Editing a nanobody against MutT

The target is the gammaproteobacterial 8-oxo-dGTP pyrophosphatase MutT: MSDSAAIRPAATLVLLREANGQIETLLLRRLSKSGRGAWVFPGGVVEPQDGGDADEENSARAAAVRETHEEAGITVAQESLQFISHWTTPDAPEVSKKRFSTWFFLSDQPVGEIEVDKVEIDAYRWCVPADVIAEHQAGELKMLPPTLVTLTELAACESIEDAKAFYKSRTVPYIEPRMATADDKICMLYAGDAGYEATDGTAAGARNRCWLEGHYWRYDFTG

The starting nanobody, numbered sequentially along its chain: QVQLVESGGRLVQTGGSLRLSCAASGDIRRIFNMGWFRQAPGKEREFVAAINVVYDFEYYADSVAGRFTISRDNAKNTVALQMNSLKPEDTAIYYCAASRSPSVKTGYDYWGQGTQVTVSS

All structures and outcomes here come from computer prediction, not laboratory measurement.

The first candidate changed Pro102 to Leu and Ser103 to Asn in the nanobody's CDR3, and the modelled interaction got much weaker. Pro102 had rested against target Lys185 and Glu213, and Ser103 against target Asp184. The variant had no reliable binding pose, so its contacts could not be read. Proline restricts the backbone, and losing it may have loosened the loop, but either edit could have been responsible.

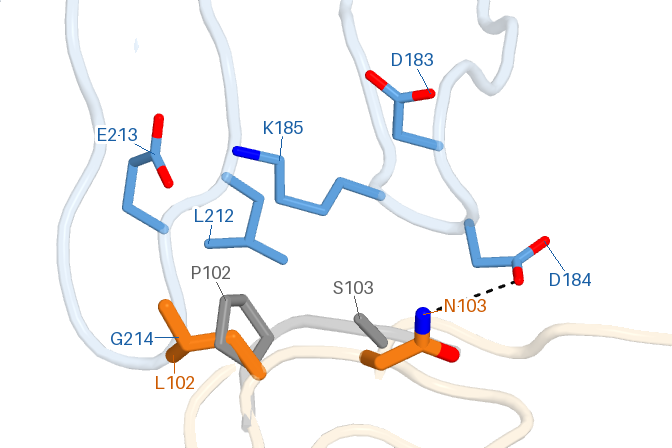
Pro102 to Leu and Ser103 to Asn near target Asp184, Lys185 and Glu213, with old side chains gray, new ones orange and target residues blue. Each close-up shows one of several predicted models, with close polar atoms joined by dashes; only those that persist from model to model count as bonds in the text.

Phe32 to Thr in CDR1, together with Ser103 to Asp, had a negative predicted effect. Thr32 still touched target Gly214 and His215, and the backbone of binder Ile31 gained a hydrogen bond to that histidine. However, Asp103 sat against target Asp184, and binder Lys105 and Thr106 lost their hydrogen bonds to it. Repulsion between the aspartates plausibly disturbed the loop.

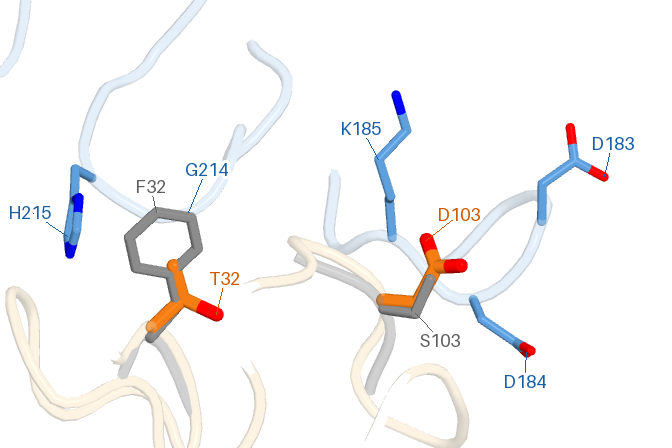
Phe32 to Thr and Ser103 to Asp, with target Asp184, Gly214 and His215.

A candidate combining Phe32 to Val, Val54 to Asp in CDR2 and Ser103 to Ala was expected to be a stronger binder than the start. Val32 kept the contacts with target Gly214 and His215, and Ala103 stayed against target Asp184. Asp54 preserved the backbone hydrogen bond to target Lys142 while adding a salt bridge to target Arg36 and a hydrogen bond to His215. A carboxylate suits those polar neighbors and was the likeliest source of the gain, although it was not tested alone. All three edits were carried forward in what became the best design so far.

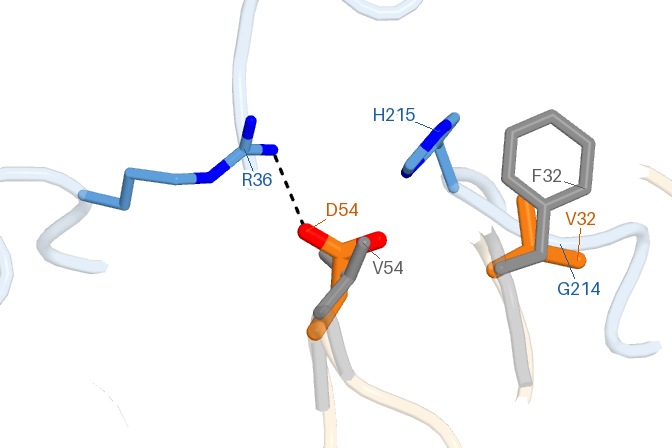
Val54 to Asp and Phe32 to Val beside target Arg36, Gly214 and His215.

On that background, Tyr55 to Thr in CDR2 plus Pro102 to His was computed to be highly unfavorable. Tyr55 had lain against target Lys142, Leu144, Leu212 and Trp217 while hydrogen bonding to the backbone of Met143 and His215. Threonine is probably too short to do both jobs. With the proline also gone and no dependable pose to inspect, the two effects could not be separated.

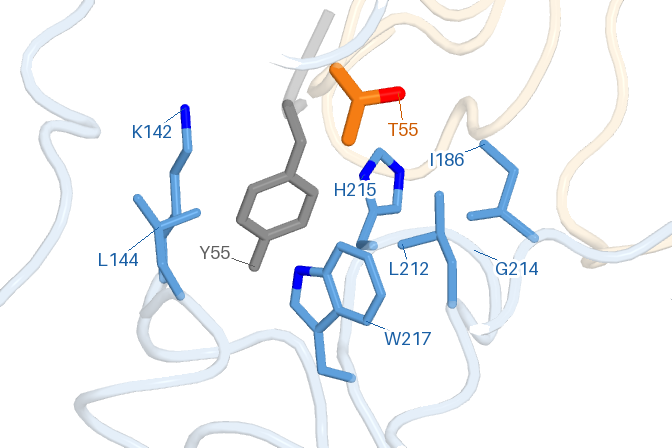
Tyr55 to Thr among target Lys142, Leu144, Leu212, His215 and Trp217.

Next came Tyr59 to Leu in CDR2, with Pro102 to Arg and Thr106 to Val in CDR3. The modelled interaction got weaker. Leu59 still met target Thr181, and Arg102 even formed a salt bridge with target Glu213. But valine lacks threonine's hydroxyl, and Val106 merely leaned on target Asp184 where Thr106 had hydrogen bonded to it. The backbone of binder residues 104 and 105 lost bonds to that aspartate too, which seems to have outweighed the new charge pair.

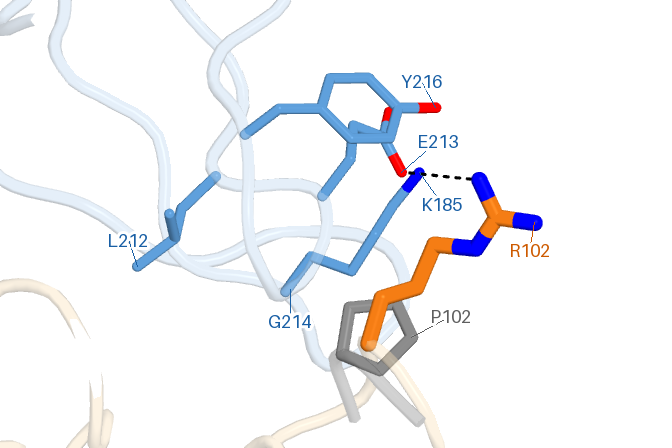
Pro102 to Arg near target Lys185 and Glu213.

With Val32 to Tyr and Asp54 to Ile, the nanobody was expected to be a far weaker binder than the best design so far. No pose could be trusted. Isoleucine cannot reproduce the polar bonds of Asp54 to target Arg36 and His215, and tyrosine adds bulk beside target Gly214. Still, the start had accommodated similar residues, Phe32 and Val54, so the old contacts did not explain a loss this large.

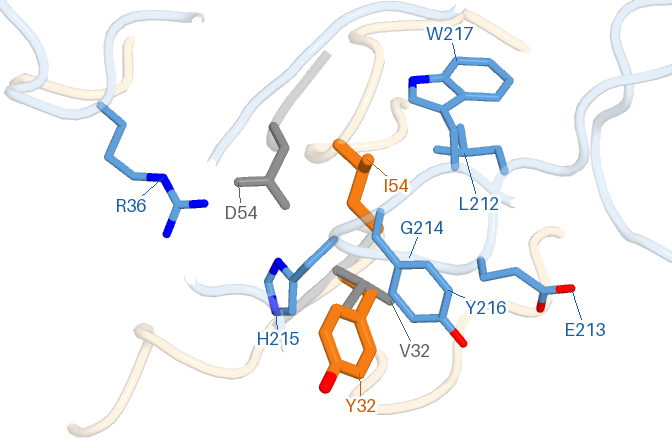
Asp54 to Ile and Val32 to Tyr, laid onto the earlier pose near target Arg36, Gly214 and His215.

Two charge reversals, Glu58 to Arg in CDR2 and Lys105 to Asp in CDR3, had a strongly negative predicted effect. Glu58 had made a backbone-to-backbone hydrogen bond with target Glu94 and a salt bridge with target Lys97, whereas Arg58 only grazed target Val95 and Met179. Asp105 brought a negative charge close to target Asp184, and the backbone bonds from binder residues 104 to 106 to that side chain disappeared. As with Asp103, an acid in this stretch appeared to be a poor neighbor for Asp184.

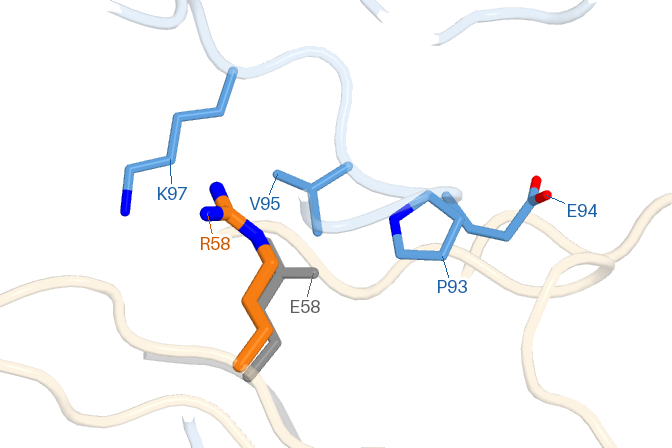
Glu58 to Arg beside target Glu94, Val95 and Lys97.

Changing Arg30 to Leu in CDR1 and Phe57 to Trp in CDR2 was computed to be unfavorable. Binder position 30 hardly reached target His215 with either side chain. Phe57 had sat on a hydrophobic patch formed by target Val95, Ile186, Met188, Leu212 and Trp217, and Trp57 kept most of it, exchanging Ile186 for Met179. The larger ring may have fitted less well, but so modest a contact change did not settle the cause.

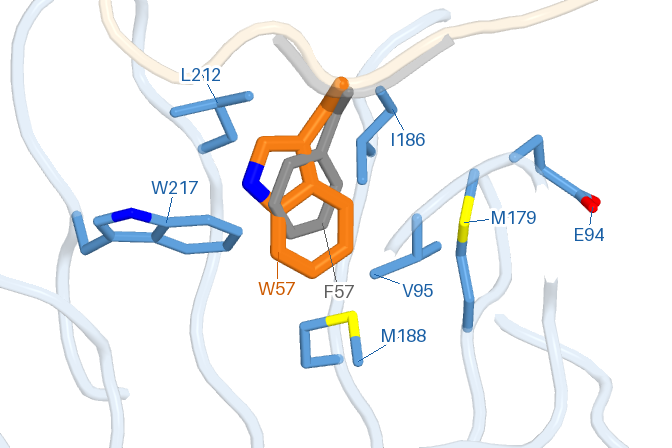
Phe57 to Trp among target Val95, Met179, Ile186, Met188, Leu212 and Trp217.

The modelled interaction also weakened with Asp54 to Glu and Tyr55 to Leu. Glu54 retained a salt bridge to target Arg36 but lost the hydrogen bonds to target Lys142 and His215. Leu55, having no hydroxyl, gave up the bonds to the target backbone and lay against His215, Tyr216 and Trp217, away from Leu144 and Leu212. Binder Asp56 gained a salt bridge to target Lys142, while binder Glu58 lost its backbone pairing with target Glu94. Keeping the charge and some hydrophobic bulk was apparently not enough to hold CDR2 in place.

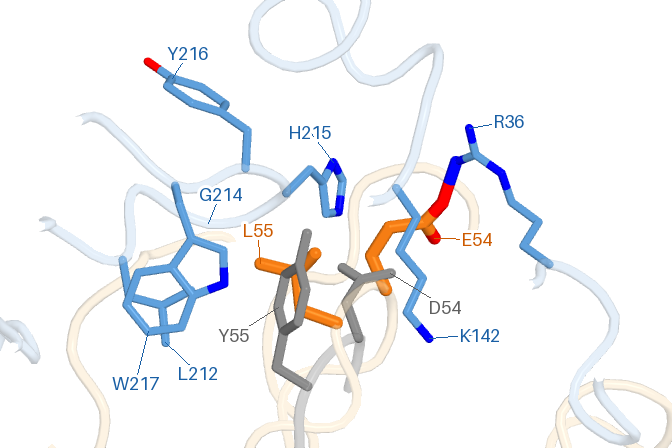
Tyr55 to Leu and Asp54 to Glu near target Arg36, Lys142, His215 and Trp217.

Asp54 to His with Pro102 to Asn gave a candidate expected to be a weaker binder. His54 kept its backbone bond to target Lys142, but lost the salt bridge to target Arg36 and the hydrogen bond to His215. Binder Val32 also came away from that histidine. Asn102 added a hydrogen bond to target Glu213, yet, as with Arg102, a new polar contact there came without an overall gain.

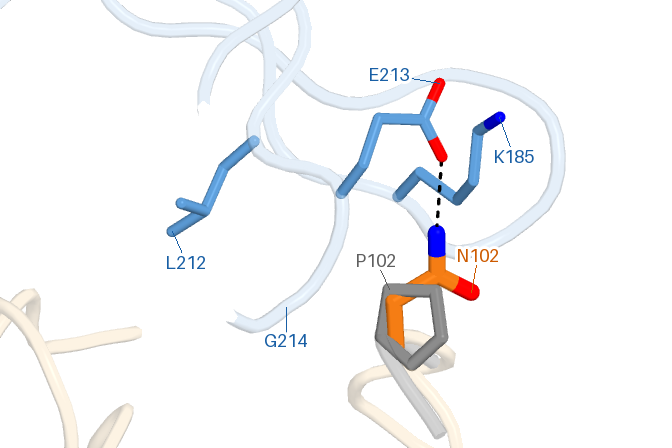
Pro102 to Asn next to target Lys185 and Glu213.

For Ile31 to Thr in CDR1, Tyr55 to Met and Thr106 to Gln, the predicted effect was negative. Binder position 31 remained at the fringe of target His215. Met55 preserved contact with target Lys142, Leu212 and Trp217, but lost Leu144 and the hydrogen bonds to the target backbone. Gln106 held target Asp184 through its backbone only, and binder Glu58 separated from target Glu94. Both lost hydroxyls could have mattered, and extra packing by binder Phe57 and Tyr59 did not appear to compensate.

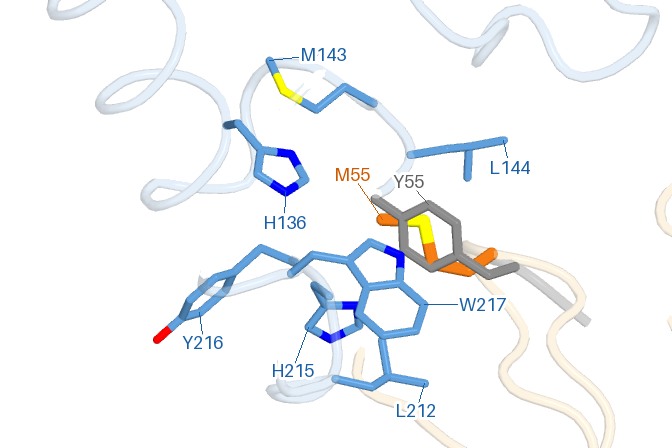
Tyr55 to Met among target Met143, Leu144, Leu212, His215 and Trp217.

Val104 to Leu and Lys105 to Thr, both in CDR3, made the modelled interaction stronger. Leu104 kept its backbone hydrogen bonds to target Asp184 and extended its packing from Ile186 to Asp184 and Lys185 as well. Thr105 retained the backbone bond to Asp184 and added one from its side chain. A short hydroxyl-bearing residue is well suited to bonding a nearby carboxylate, and both edits plausibly contributed. The pair was kept, giving a new best design so far.

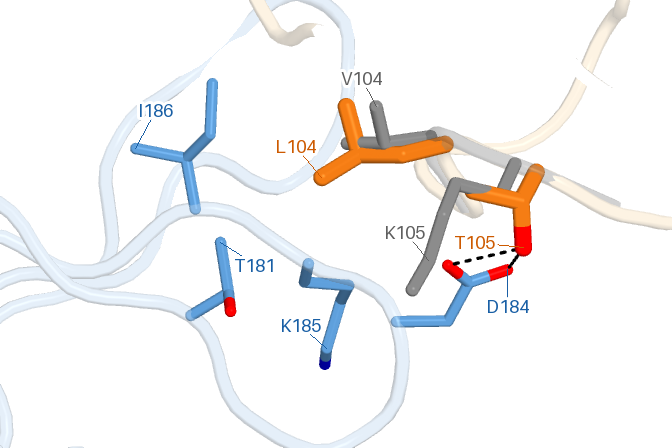
Val104 to Leu and Lys105 to Thr against target Asp184, Lys185 and Ile186.

The following candidate, Phe57 to Ile with Glu58 to Ala, was computed to be favorable. Ile57 touched target Met179, Ile186 and Trp217, giving up Val95, Met188 and Leu212. Ala58 lost the salt bridge to target Lys97 but kept the backbone pairing with target Glu94. A shorter contact list does not readily explain a gain. Removing an acid beside Glu94 may have helped, or isoleucine may have sat more comfortably on the patch. Both edits joined the best design so far.

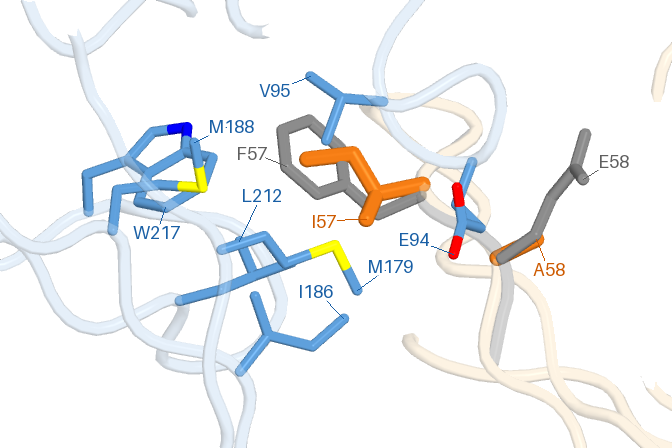
Phe57 to Ile and Glu58 to Ala near target Glu94, Met179, Ile186 and Trp217.

After Tyr55 to Glu and Leu104 to Phe, the predicted effect was sharply negative. Glu55 touched and hydrogen bonded to target Trp217, but lost all of the tyrosine's other partners. Phe104 kept the backbone pairing with target Asp184 and the contact with Ile186, while losing the bond to the Asp184 side chain and the wider packing. A charge in a largely hydrophobic site was probably costly, and the rigid ring at 104 may have added to that.

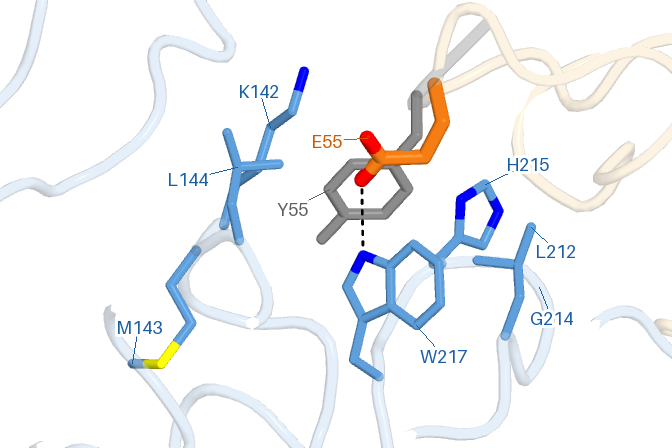
Tyr55 to Glu among target Lys142, Leu144, Leu212 and Trp217.

Replacing the same pair with a small amide, Tyr55 to Asn and Leu104 to Asn, made the modelled interaction far weaker. The complex had no credible pose. Asparagine offers little of the nonpolar surface that Tyr55 had presented to target Leu144, Leu212 and Trp217, or Leu104 to target Ile186, so both loops may have lost their footing.

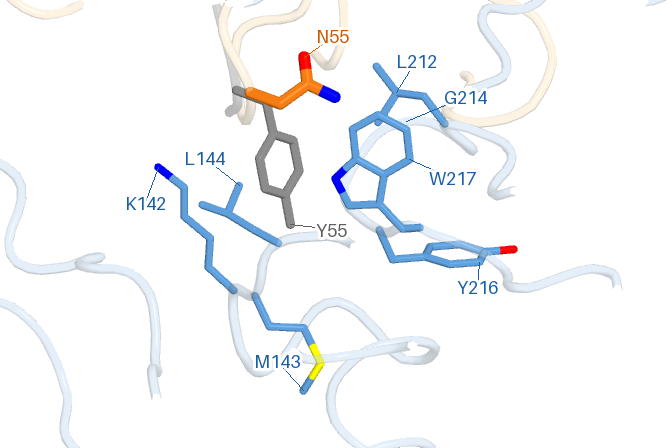
Tyr55 to Asn, laid onto the earlier pose near target Leu144, Leu212 and Trp217.

Asn52 to His and Asp56 to Gly in CDR2, along with Thr105 to Val, were computed to be unfavorable. His52 matched the asparagine's contact with target Leu212 and its hydrogen bond to the Gly214 backbone, and binder position 56 stayed only marginally in touch with target Glu94. Val105 lost the side-chain bond to target Asp184, and binder Tyr55 lost its bond to the backbone of target His215. Those missing bonds offered the most likely explanation.

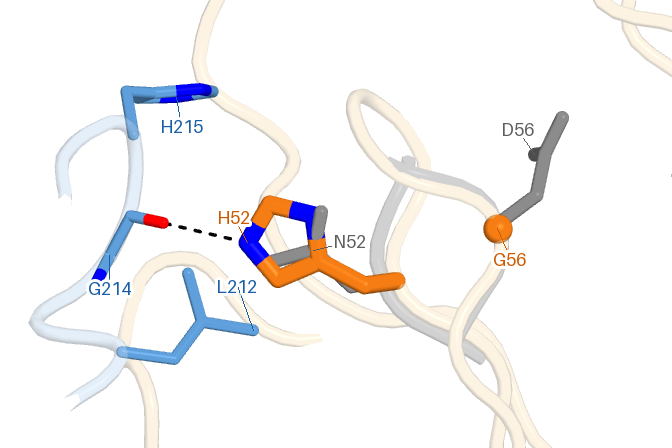
Asn52 to His and Asp56 to Gly, with target Leu212, Gly214 and His215.

The best design overall carried Phe32 to Val, Val54 to Asp, Phe57 to Ile, Glu58 to Ala, Ser103 to Ala, Val104 to Leu and Lys105 to Thr. It had a confidently modelled interface and was expected to be a much stronger binder than the start.

Its sequence was: QVQLVESGGRLVQTGGSLRLSCAASGDIRRIVNMGWFRQAPGKEREFVAAINVDYDIAYYADSVAGRFTISRDNAKNTVALQMNSLKPEDTAIYYCAASRSPALTTGYDYWGQGTQVTVSS

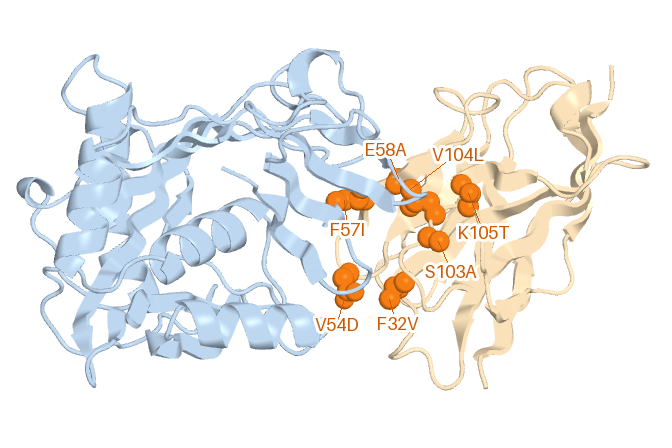
The final complex, with the target pale blue, the nanobody pale orange and side chains that differ from the start as orange spheres.

Since edits always came in groups, preferences at single positions remain inferences. In CDR2, the predictions favored Tyr55, with a ring for target Leu144, Leu212 and Trp217 and a hydroxyl for the nearby backbone; every candidate replacing it fared worse. They favored Asp54 bonding to target Lys142 and His215, although its salt bridge to Arg36 was absent from the final model. Compact residues suited the rest: Val32 against target Gly214 and His215, Ile57 on the hydrophobic patch, and Ala58 pairing its backbone with target Glu94.

In CDR3, the predictions favored keeping Pro102, followed by a small, uncharged Ala103, Leu104 against target Ile186, and Thr105 and Thr106 offering backbone and hydroxyl hydrogen bonds to target Asp184. They argued against acids beside Asp184, against stripping hydroxyls from binder positions 55, 105 and 106, and against trading this hydrogen-bond network for a new salt bridge.